# Designing a Minibinder against a HigA Antitoxin

A phenylalanine stood out from the loop at the N-terminus of the target, a bacterial addiction module antidote protein of the HigA family. Beside this loop, helices presented a hydrophobic surface edged with glutamates. Structures and binding effects alike were computed, not measured.

Target sequence: MQMFDPPHPGEILKEMYLKPLNISVTAFAENIGVRRATVSSLINKKSSITPMMAVRLGKALKTTPDLWLGLQMEYDLWQIKQETRNNKAIENINTLIA

Starting 89-residue minibinder: MSKLEKKLEKAKKKAVKEMKKIDKKLKKKEKKPTKEQLRDYKSIEKSFDLILAGNYTKEQLEEAVKEASKAKTPKELRLKLAIFFQKYR

Predicted starting complex, target first:
């Protein structure tokens, strides 16, 4: 079951965690042991959640890593769906399981 | 329809009503809604439809209603619903 036009996980991080906690990108990056640019790229939707980042976020924000990976997966599948809409290469793939 | 399903339908109707108010204001100012506003409203409407069609427990539906009532903007509501879907996927 897929949400329509799901948000990028960076938007969730920014709006639902960093803003309510009133923590700067710099301070957050220091807390989780990554460069400021890494966090900035994520919240600006320029990069994806890696498994290691999901673990770091889970620890810092008291969530499961699964939350972040699931958000990334749903976002990625939606983007692919929009990119392959009316794409004959995908339409031409034969279903091999009965 | 259960009491919780009626609360969810009411939350959906509230979100749709807010969208109509914004559309009416934009027409008075001869402005189109942004792509982000249209995305938020469509996503919210479809999300409530998914929850109502799903196999969520009473406790999970209660959480959906509670989180929806806390949202102060359509953007916040969309994000809360995204978190809900991941939590109970």
């Amino acid at each position: 079951m897929q949400m329509f036009d799901p948000p990028h996980p960076g938007e969730i991080l920014k709006e639902m965690y960093l803003k309510p906690l009133n923590i700067s990108v710099t301070a957050f990056a220091e807390n989780i042991g990554v460069r400021r640019a890494t966090v900035s790229s994520l919240i600006n939707k320029k990069s994806s959640i890696t498994p290691m980042m999901a673990v770091r976020l889970g620890k810092a924000l008291k969530t499961t890593p699964d939350l972040w990976l699931g958000l990334q997966m749903e976002y990625d599948l939606w983007q692919i769906k929009q990119e392959t809409r009316n794409n004959k290469a995908i339409e031409n793939i034969n279903t091999l399981i009965a | 329809m259960s009491k919780l399903e009626k609360k969810l339908e009411k939350a959906k109707k509230k979100a749709v009503k807010e969208m109509k108010k914004i559309d009416k204001k934009l027409k008075k100012k001869e402005k189109k809604p942004t792509k982000e506003q249209l995305r938020d409203y469509k996503s919210i409407e479809k999300s409530f439809d998914l929850i109502l069609a799903g196999n969520y427990t009473k406790e999970q539906l209660e959480e959906a209603v509670k989180e929806a009532s806390k949202a102060k903007t359509p953007k916040e509501l969309r994000l809360k619903l995204a978190i809900f879907f991941q939590k109970y996927r």

Binder helix 2 lay along the loop, with Lys42 and Lys46 against that phenylalanine, target Phe4. Binder helix 4 covered the adjoining surface, including target Pro7, Ile12 and Met16. Every mutation below was made in the binder, and each mutant was compared with the current lead, initially the starting design.

## Leu79→Tyr

The Leu79→Tyr mutant was predicted to bind about as well as the starting design. Like leucine, tyrosine reached from helix 4 to target Pro7, Glu11, Ile12, Glu15 and Met16. It added a hydrogen bond to Glu11, but binder Arg78 lost its salt bridge to that residue, perhaps offsetting the gain. The lead was unchanged.

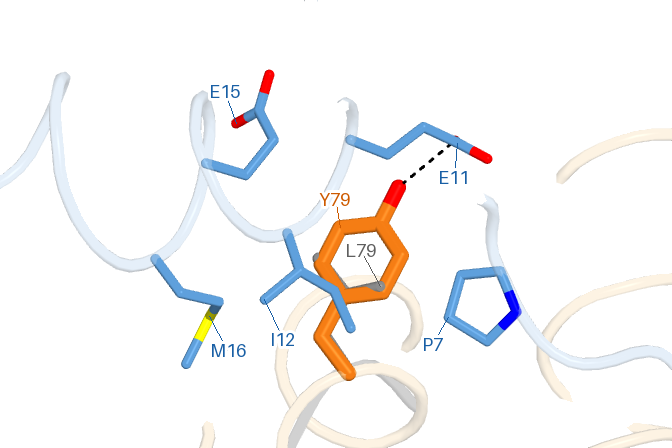
Leu79→Tyr is shown with the old side chain in gray, the new one in orange, and target Pro7, Glu11, Ile12, Glu15 and Met16 in blue. The close-ups each come from a single predicted structure, whose polar contacts are dashed; the description keeps to bonds found in a majority of the models.

## Lys75→His, Leu79→Val, Ala82→Leu and Arg89→Trp

The predicted outcome of these mutations was a large loss of binding, and the mutant was discarded. It could not be placed reliably on the target, so its contacts were unknown. Removing the salt bridge from Lys75 to target Glu15, shortening residue 79 or crowding target Pro7 with Leu82 could each have contributed.

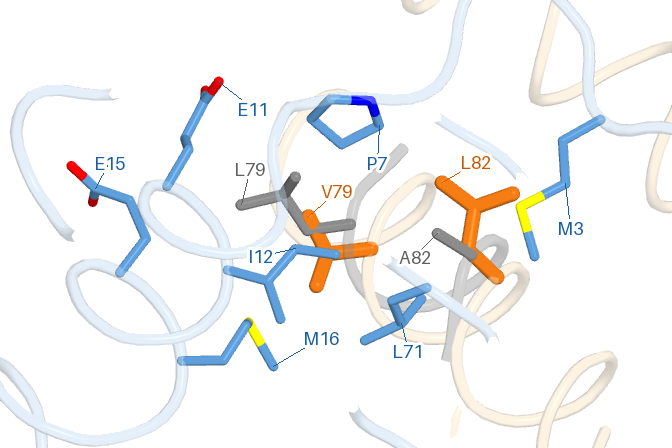
Leu79→Val and Ala82→Leu are shown near target Met3, Pro7, Ile12 and Met16.

## Arg78→Glu

On this prediction, Arg78→Glu would weaken binding, and it was not kept. The helix 4 arginine had hydrogen-bonded to the backbone of target Asp5, rested on Pro7 and paired with Glu11. Glutamate only grazed the loop, and its charge probably suited these acidic surroundings poorly. Binder Lys75 also switched from target Glu15 to Glu11.

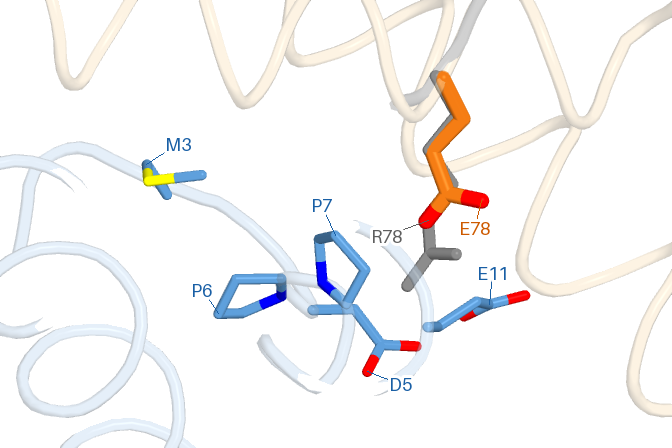
Arg78→Glu is shown with target Asp5, Pro7 and Glu11.

## Phe85→Leu

When Phe85→Leu was introduced, predicted binding improved, and this mutant became the current lead. Both side chains lay against target Met3, while binder Gln86 lost contact with target Leu67. Leucine may have fitted the flexible methionine more comfortably, but the contacts did not explain the gain.

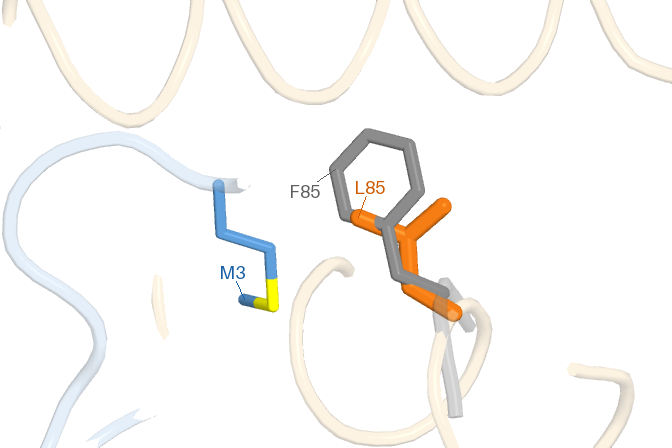
Phe85→Leu is shown beside target Met3.

## Lys42→Met, Asp49→Pro, Leu79→Asp and Ala82→Ser

This mutant was predicted to bind far worse and was rejected. Met42 preserved the contact with target Phe4, and Ser82 touched target Met3 and Pro7. Asp79, however, put a negative charge near target Glu11 and against hydrophobic Ile12 and Met16. That mismatch was a likely cause, although Pro49 could also have distorted helix 2.

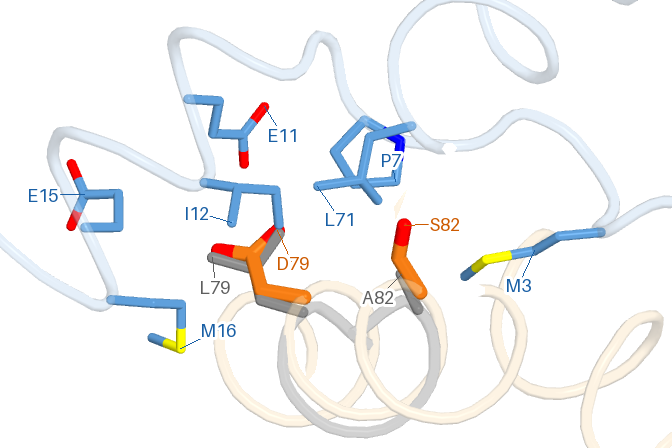
Leu79→Asp and Ala82→Ser are shown with target Pro7, Glu11, Ile12 and Met16.

## Lys46→Gln, Asp49→Asn, Glu76→Arg and Leu85→Phe

The computed outcome was no real change in binding, and the lead stood. Gln46 added hydrogen bonds to the backbone of target Gln2 and Phe4, Arg76 bonded to that of target Glu15, and Asn49 made no lasting contact. Any benefit may have been cancelled by restoring Phe85.

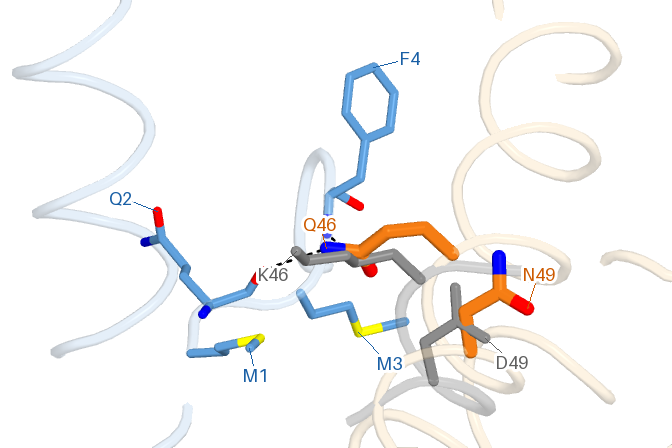
Lys46→Gln and Asp49→Asn are shown beside target Met1, Gln2, Met3 and Phe4.

## Arg89→Val

Arg89→Val was expected to leave binding much the same and was not adopted. The C-terminal arginine had only brushed target Asp66 and Gly70, so there was probably little to lose when valine made no stable contact.

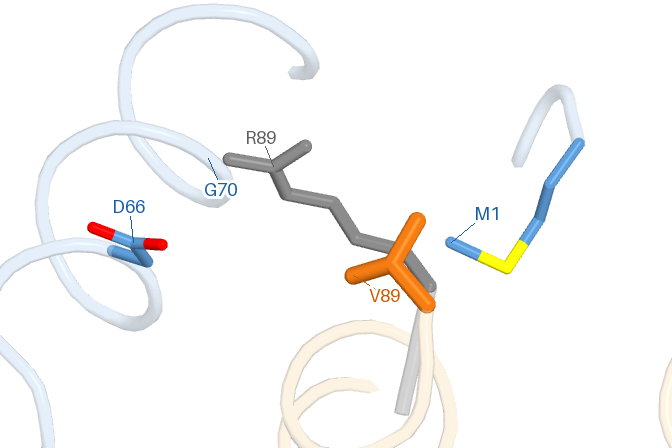
Arg89→Val is shown with target Met1, Asp66 and Gly70.

## Lys7→Gln, Ala11→Leu, Leu79→Phe and Gln86→Ala

With these mutations, predicted binding improved, and all four entered the current lead. Phe79 covered the same target residues as leucine, with a broader nonpolar face. Ala86 still met target Gly70 and Leu71, and binder Ile83 now reached target Leu67, although Arg78 lost its salt bridge to target Glu11. Gln7 and Leu11, in helix 1, lay outside the interface. Closer hydrophobic packing was a plausible explanation, but no single mutation could be credited.

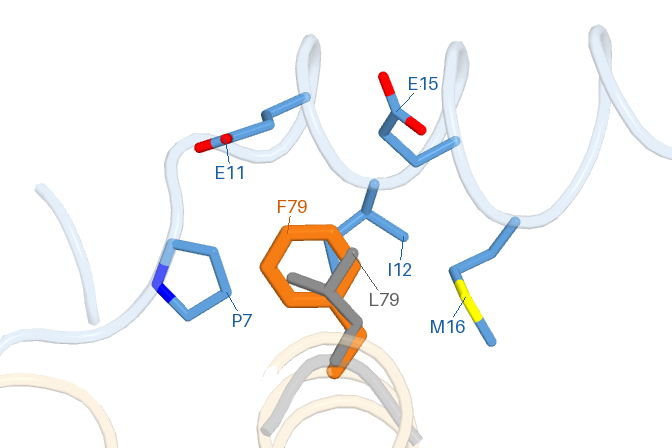
Leu79→Phe is shown against target Pro7, Glu11, Ile12, Glu15 and Met16.

## Arg39→Lys, Leu50→Gln, Lys80→Val and Ala82→Tyr

This mutant bound worse in the model and was set aside. Lys39 stayed against target Asp5, Gln50 traded packing on target Met1 for a backbone hydrogen bond to Gln2, and Val80 scarcely reached target Met16. Tyr82 contacted much of the loop, but binder Ser43 and Arg78 lost their hydrogen bonds to its backbone. The bulky ring may have displaced existing interactions in making its own.

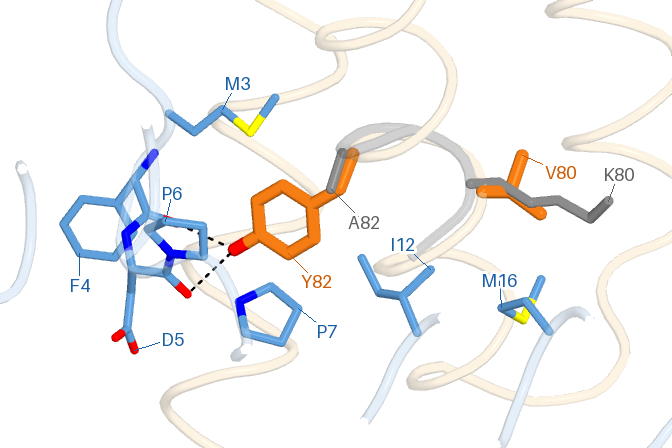
Ala82→Tyr and Lys80→Val are shown with the target loop from Met3 to Pro7, and with Ile12 and Met16.

## Lys87→Arg

The predicted outcome of Lys87→Arg was essentially unchanged binding, so lysine stayed. Both residues skimmed target Leu67, and arginine also grazed Tyr17. A conservative exchange at the rim of the interface apparently mattered little.

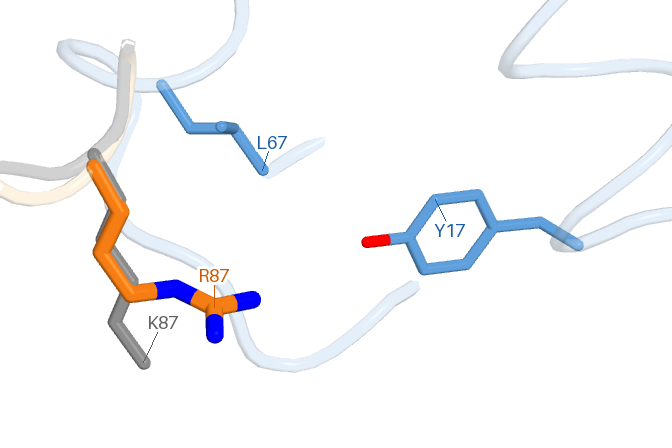
Lys87→Arg is shown near target Tyr17 and Leu67.

## Lys58→Glu

On this prediction, Lys58→Glu would make no appreciable difference to binding, and it was not retained. Neither side chain at this helix 3 position engaged the target, which probably explained why reversing the charge was tolerated.

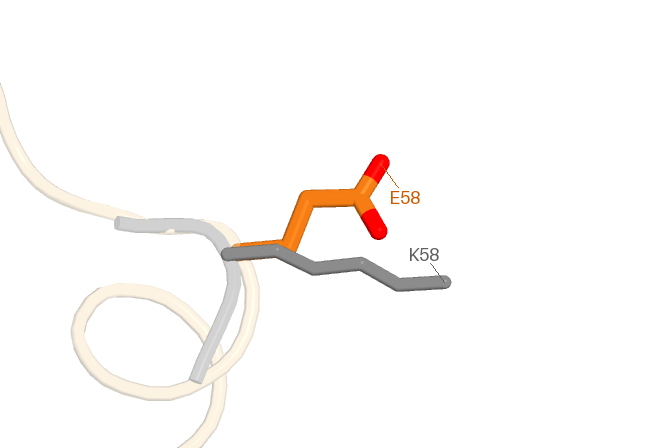
Lys58→Glu is shown with no target residue close enough to be drawn.

## Leu85→Ile

When Leu85→Ile was introduced, predicted binding held steady, and the lead kept leucine. Isoleucine preserved the contact with target Met3, while binder Arg89 gained one with target Glu74. Either medium-sized aliphatic residue seemed to serve here.

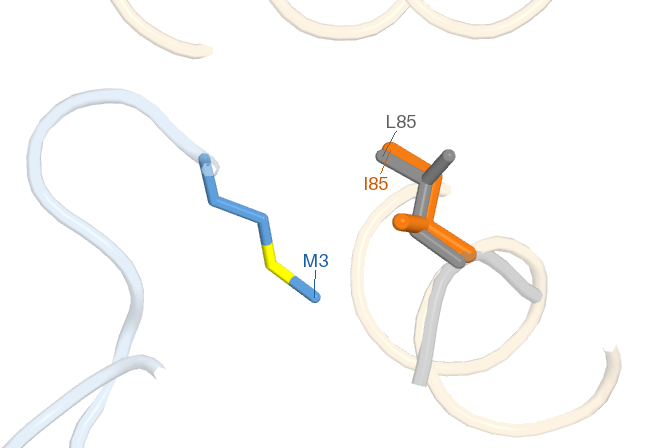
Leu85→Ile is shown beside target Met3.

## Lys46→Arg, Leu50→Glu, Glu76→Arg and Arg78→Gln

This mutant was predicted to bind far worse and was dropped. Arg46 and Glu50 maintained contact with target Phe4 and Met1, respectively, and Arg76 again bonded to the backbone of target Glu15. Gln78, however, barely reached target Asp5 and Pro7, and binder Lys75 left Glu15 for Glu11. A looser hold on the loop probably contributed.

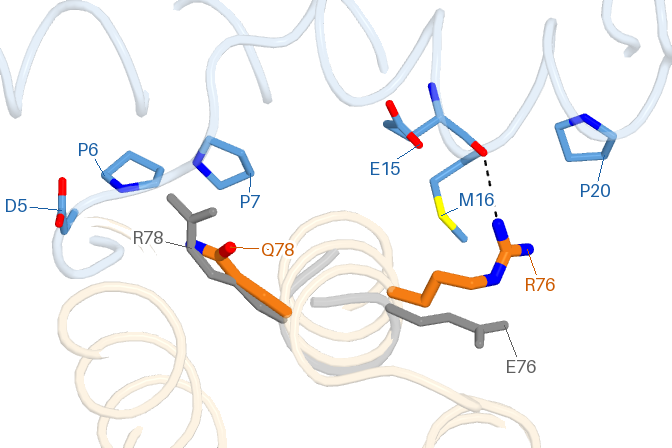
Arg78→Gln and Glu76→Arg are shown with target Asp5, Pro7, Glu15 and Met16.

## Lys42→Ala, Leu50→Arg, Lys75→His and Arg78→Thr

The computed outcome was a loss of binding, and the lead was unchanged. Ala42 still touched target Phe4, and Arg50 gained a salt bridge to target Glu74 and a hydrogen bond to the Met1 backbone. These gains apparently could not compensate for His75 losing the salt bridge to target Glu15, Thr78 falling out of contact, and binder Ser43 releasing the Phe4 backbone.

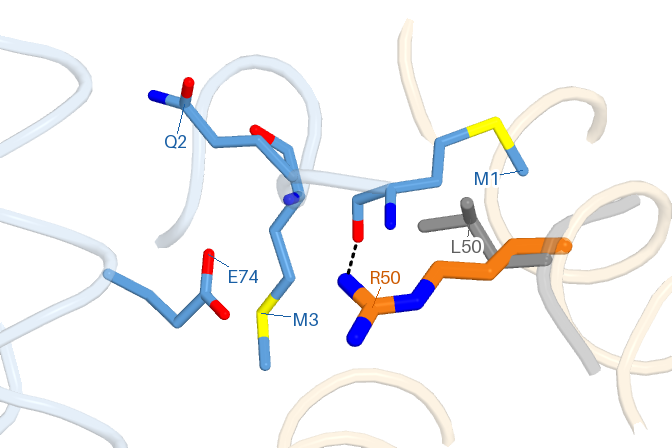
Leu50→Arg is shown with target Met1, Gln2, Met3 and Glu74.

## Ser43→Glu, Phe79→Met, Leu85→Lys and Ala86→Leu

On this prediction, these mutations would make binding much weaker, and none was kept. Glu43 lost serine's hydrogen bond to the backbone of target Phe4, and Met79 no longer covered target Pro7. Lys85 placed a charged side chain against target Met1 and Met3, while Leu86 added bulk beside Met3, Gly70 and Leu71. Any of these could have contributed.

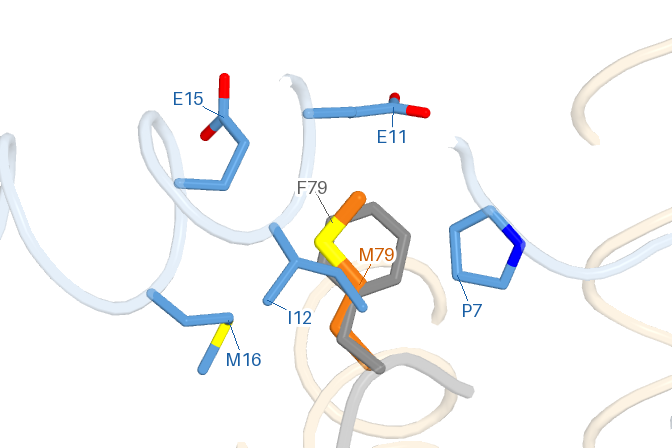
Phe79→Met is shown with target Pro7, Glu11, Ile12, Glu15 and Met16.

## Arg39→Glu, Lys46→Glu, Ala53→Pro and Arg78→Gln

When these mutations were introduced, predicted binding declined sharply, and the mutant was rejected. Glu39 faced target Asp5 with a like charge, and Glu46, though still against target Phe4, added further negative charge. Gln78 kept the backbone hydrogen bond but lost target Pro7, and Pro53 made no lasting contact. Repulsion probably played a part, perhaps alongside disruption of helix 2 by proline.

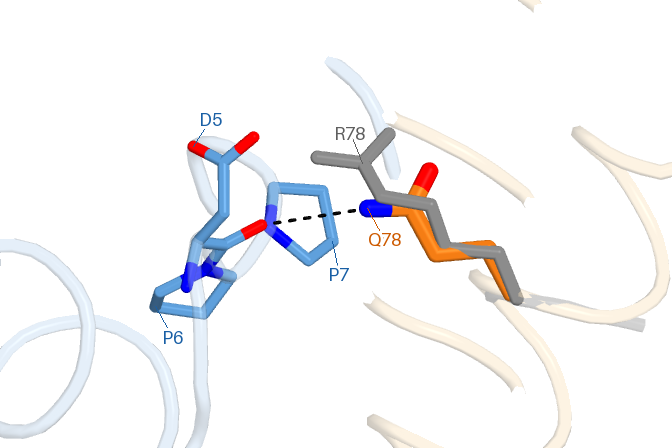
Arg78→Gln is shown with target Asp5, Pro6 and Pro7.

## Arg39→His

The Arg39→His mutant was predicted to bind far worse, so arginine stayed. Histidine still lay against target Asp5 and even gained a hydrogen bond to it, so the contacts did not account for the loss. A long, positive side chain may have suited this acidic neighborhood better than a short, mostly neutral one.

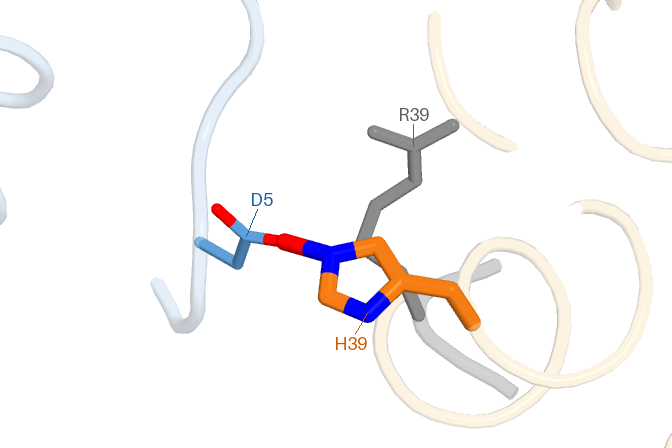
Arg39→His is shown beside target Asp5.

## Arg78→Gln

The predicted outcome of Arg78→Gln alone was a loss of binding, and it was not adopted. Glutamine retained both the hydrogen bond to the target Asp5 backbone and the packing on Pro7. However, the salt bridge from binder position 75 to target Glu15 disappeared, as in every mutant lacking Arg78, and binder Ile83 lost target Leu67. Arginine's charge and reach may therefore have helped position the surrounding helix.

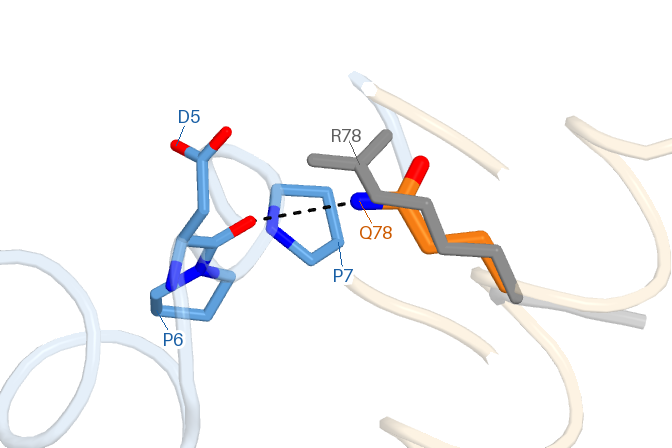
Arg78→Gln is shown with target Asp5, Pro6 and Pro7.

## What the target asked of a binder

The best design combined Lys7→Gln, Ala11→Leu, Leu79→Phe, Gln86→Ala and Phe85→Leu. Its modelled interface was confident, and its predicted binding was far better than that of the starting design.

Final sequence: MSKLEKQLEKLKKKAVKEMKKIDKKLKKKEKKPTKEQLRDYKSIEKSFDLILAGNYTKEQLEEAVKEASKAKTPKELRFKLAIFLAKYR

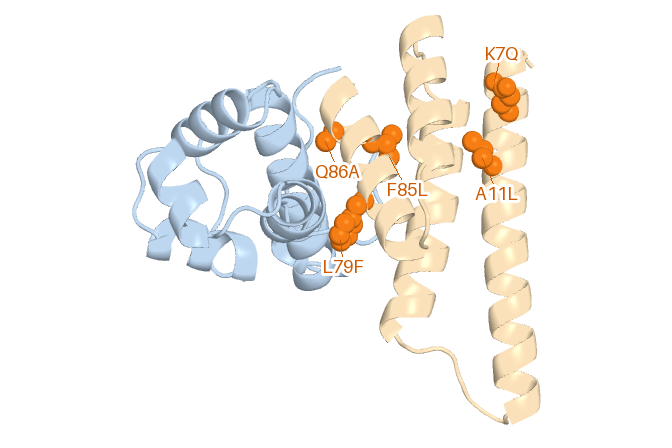
The final complex is shown with the target in pale blue, the binder in pale orange and the side chains that differ from the start as orange spheres.

The predictions favored a hydrophobic face on binder helix 4: a large nonpolar residue at position 79 spanning target Pro7, Ile12 and Met16, with Ile83 alongside and leucine or isoleucine at 85 against target Met3. The best design had alanine at 82 and 86, although its advantage there was never isolated.

Around this core, the predictions favored positive side chains facing the target's acidic residues. The evidence was clearest for binder Arg39 and Arg78 near target Asp5, and more circumstantial for Lys75 opposite target Glu15. Binder Ser43 held the backbone of target Phe4, while Lys42 and Lys46 packed against that residue.

The changes to avoid were replacing either of those arginines and, judging from combined mutants, placing acidic residues near target Asp5 or Glu11, prolines in helix 2, or bulk at position 82. Extra hydrogen bonds did not reliably improve predicted binding, particularly when they came at the expense of existing contacts.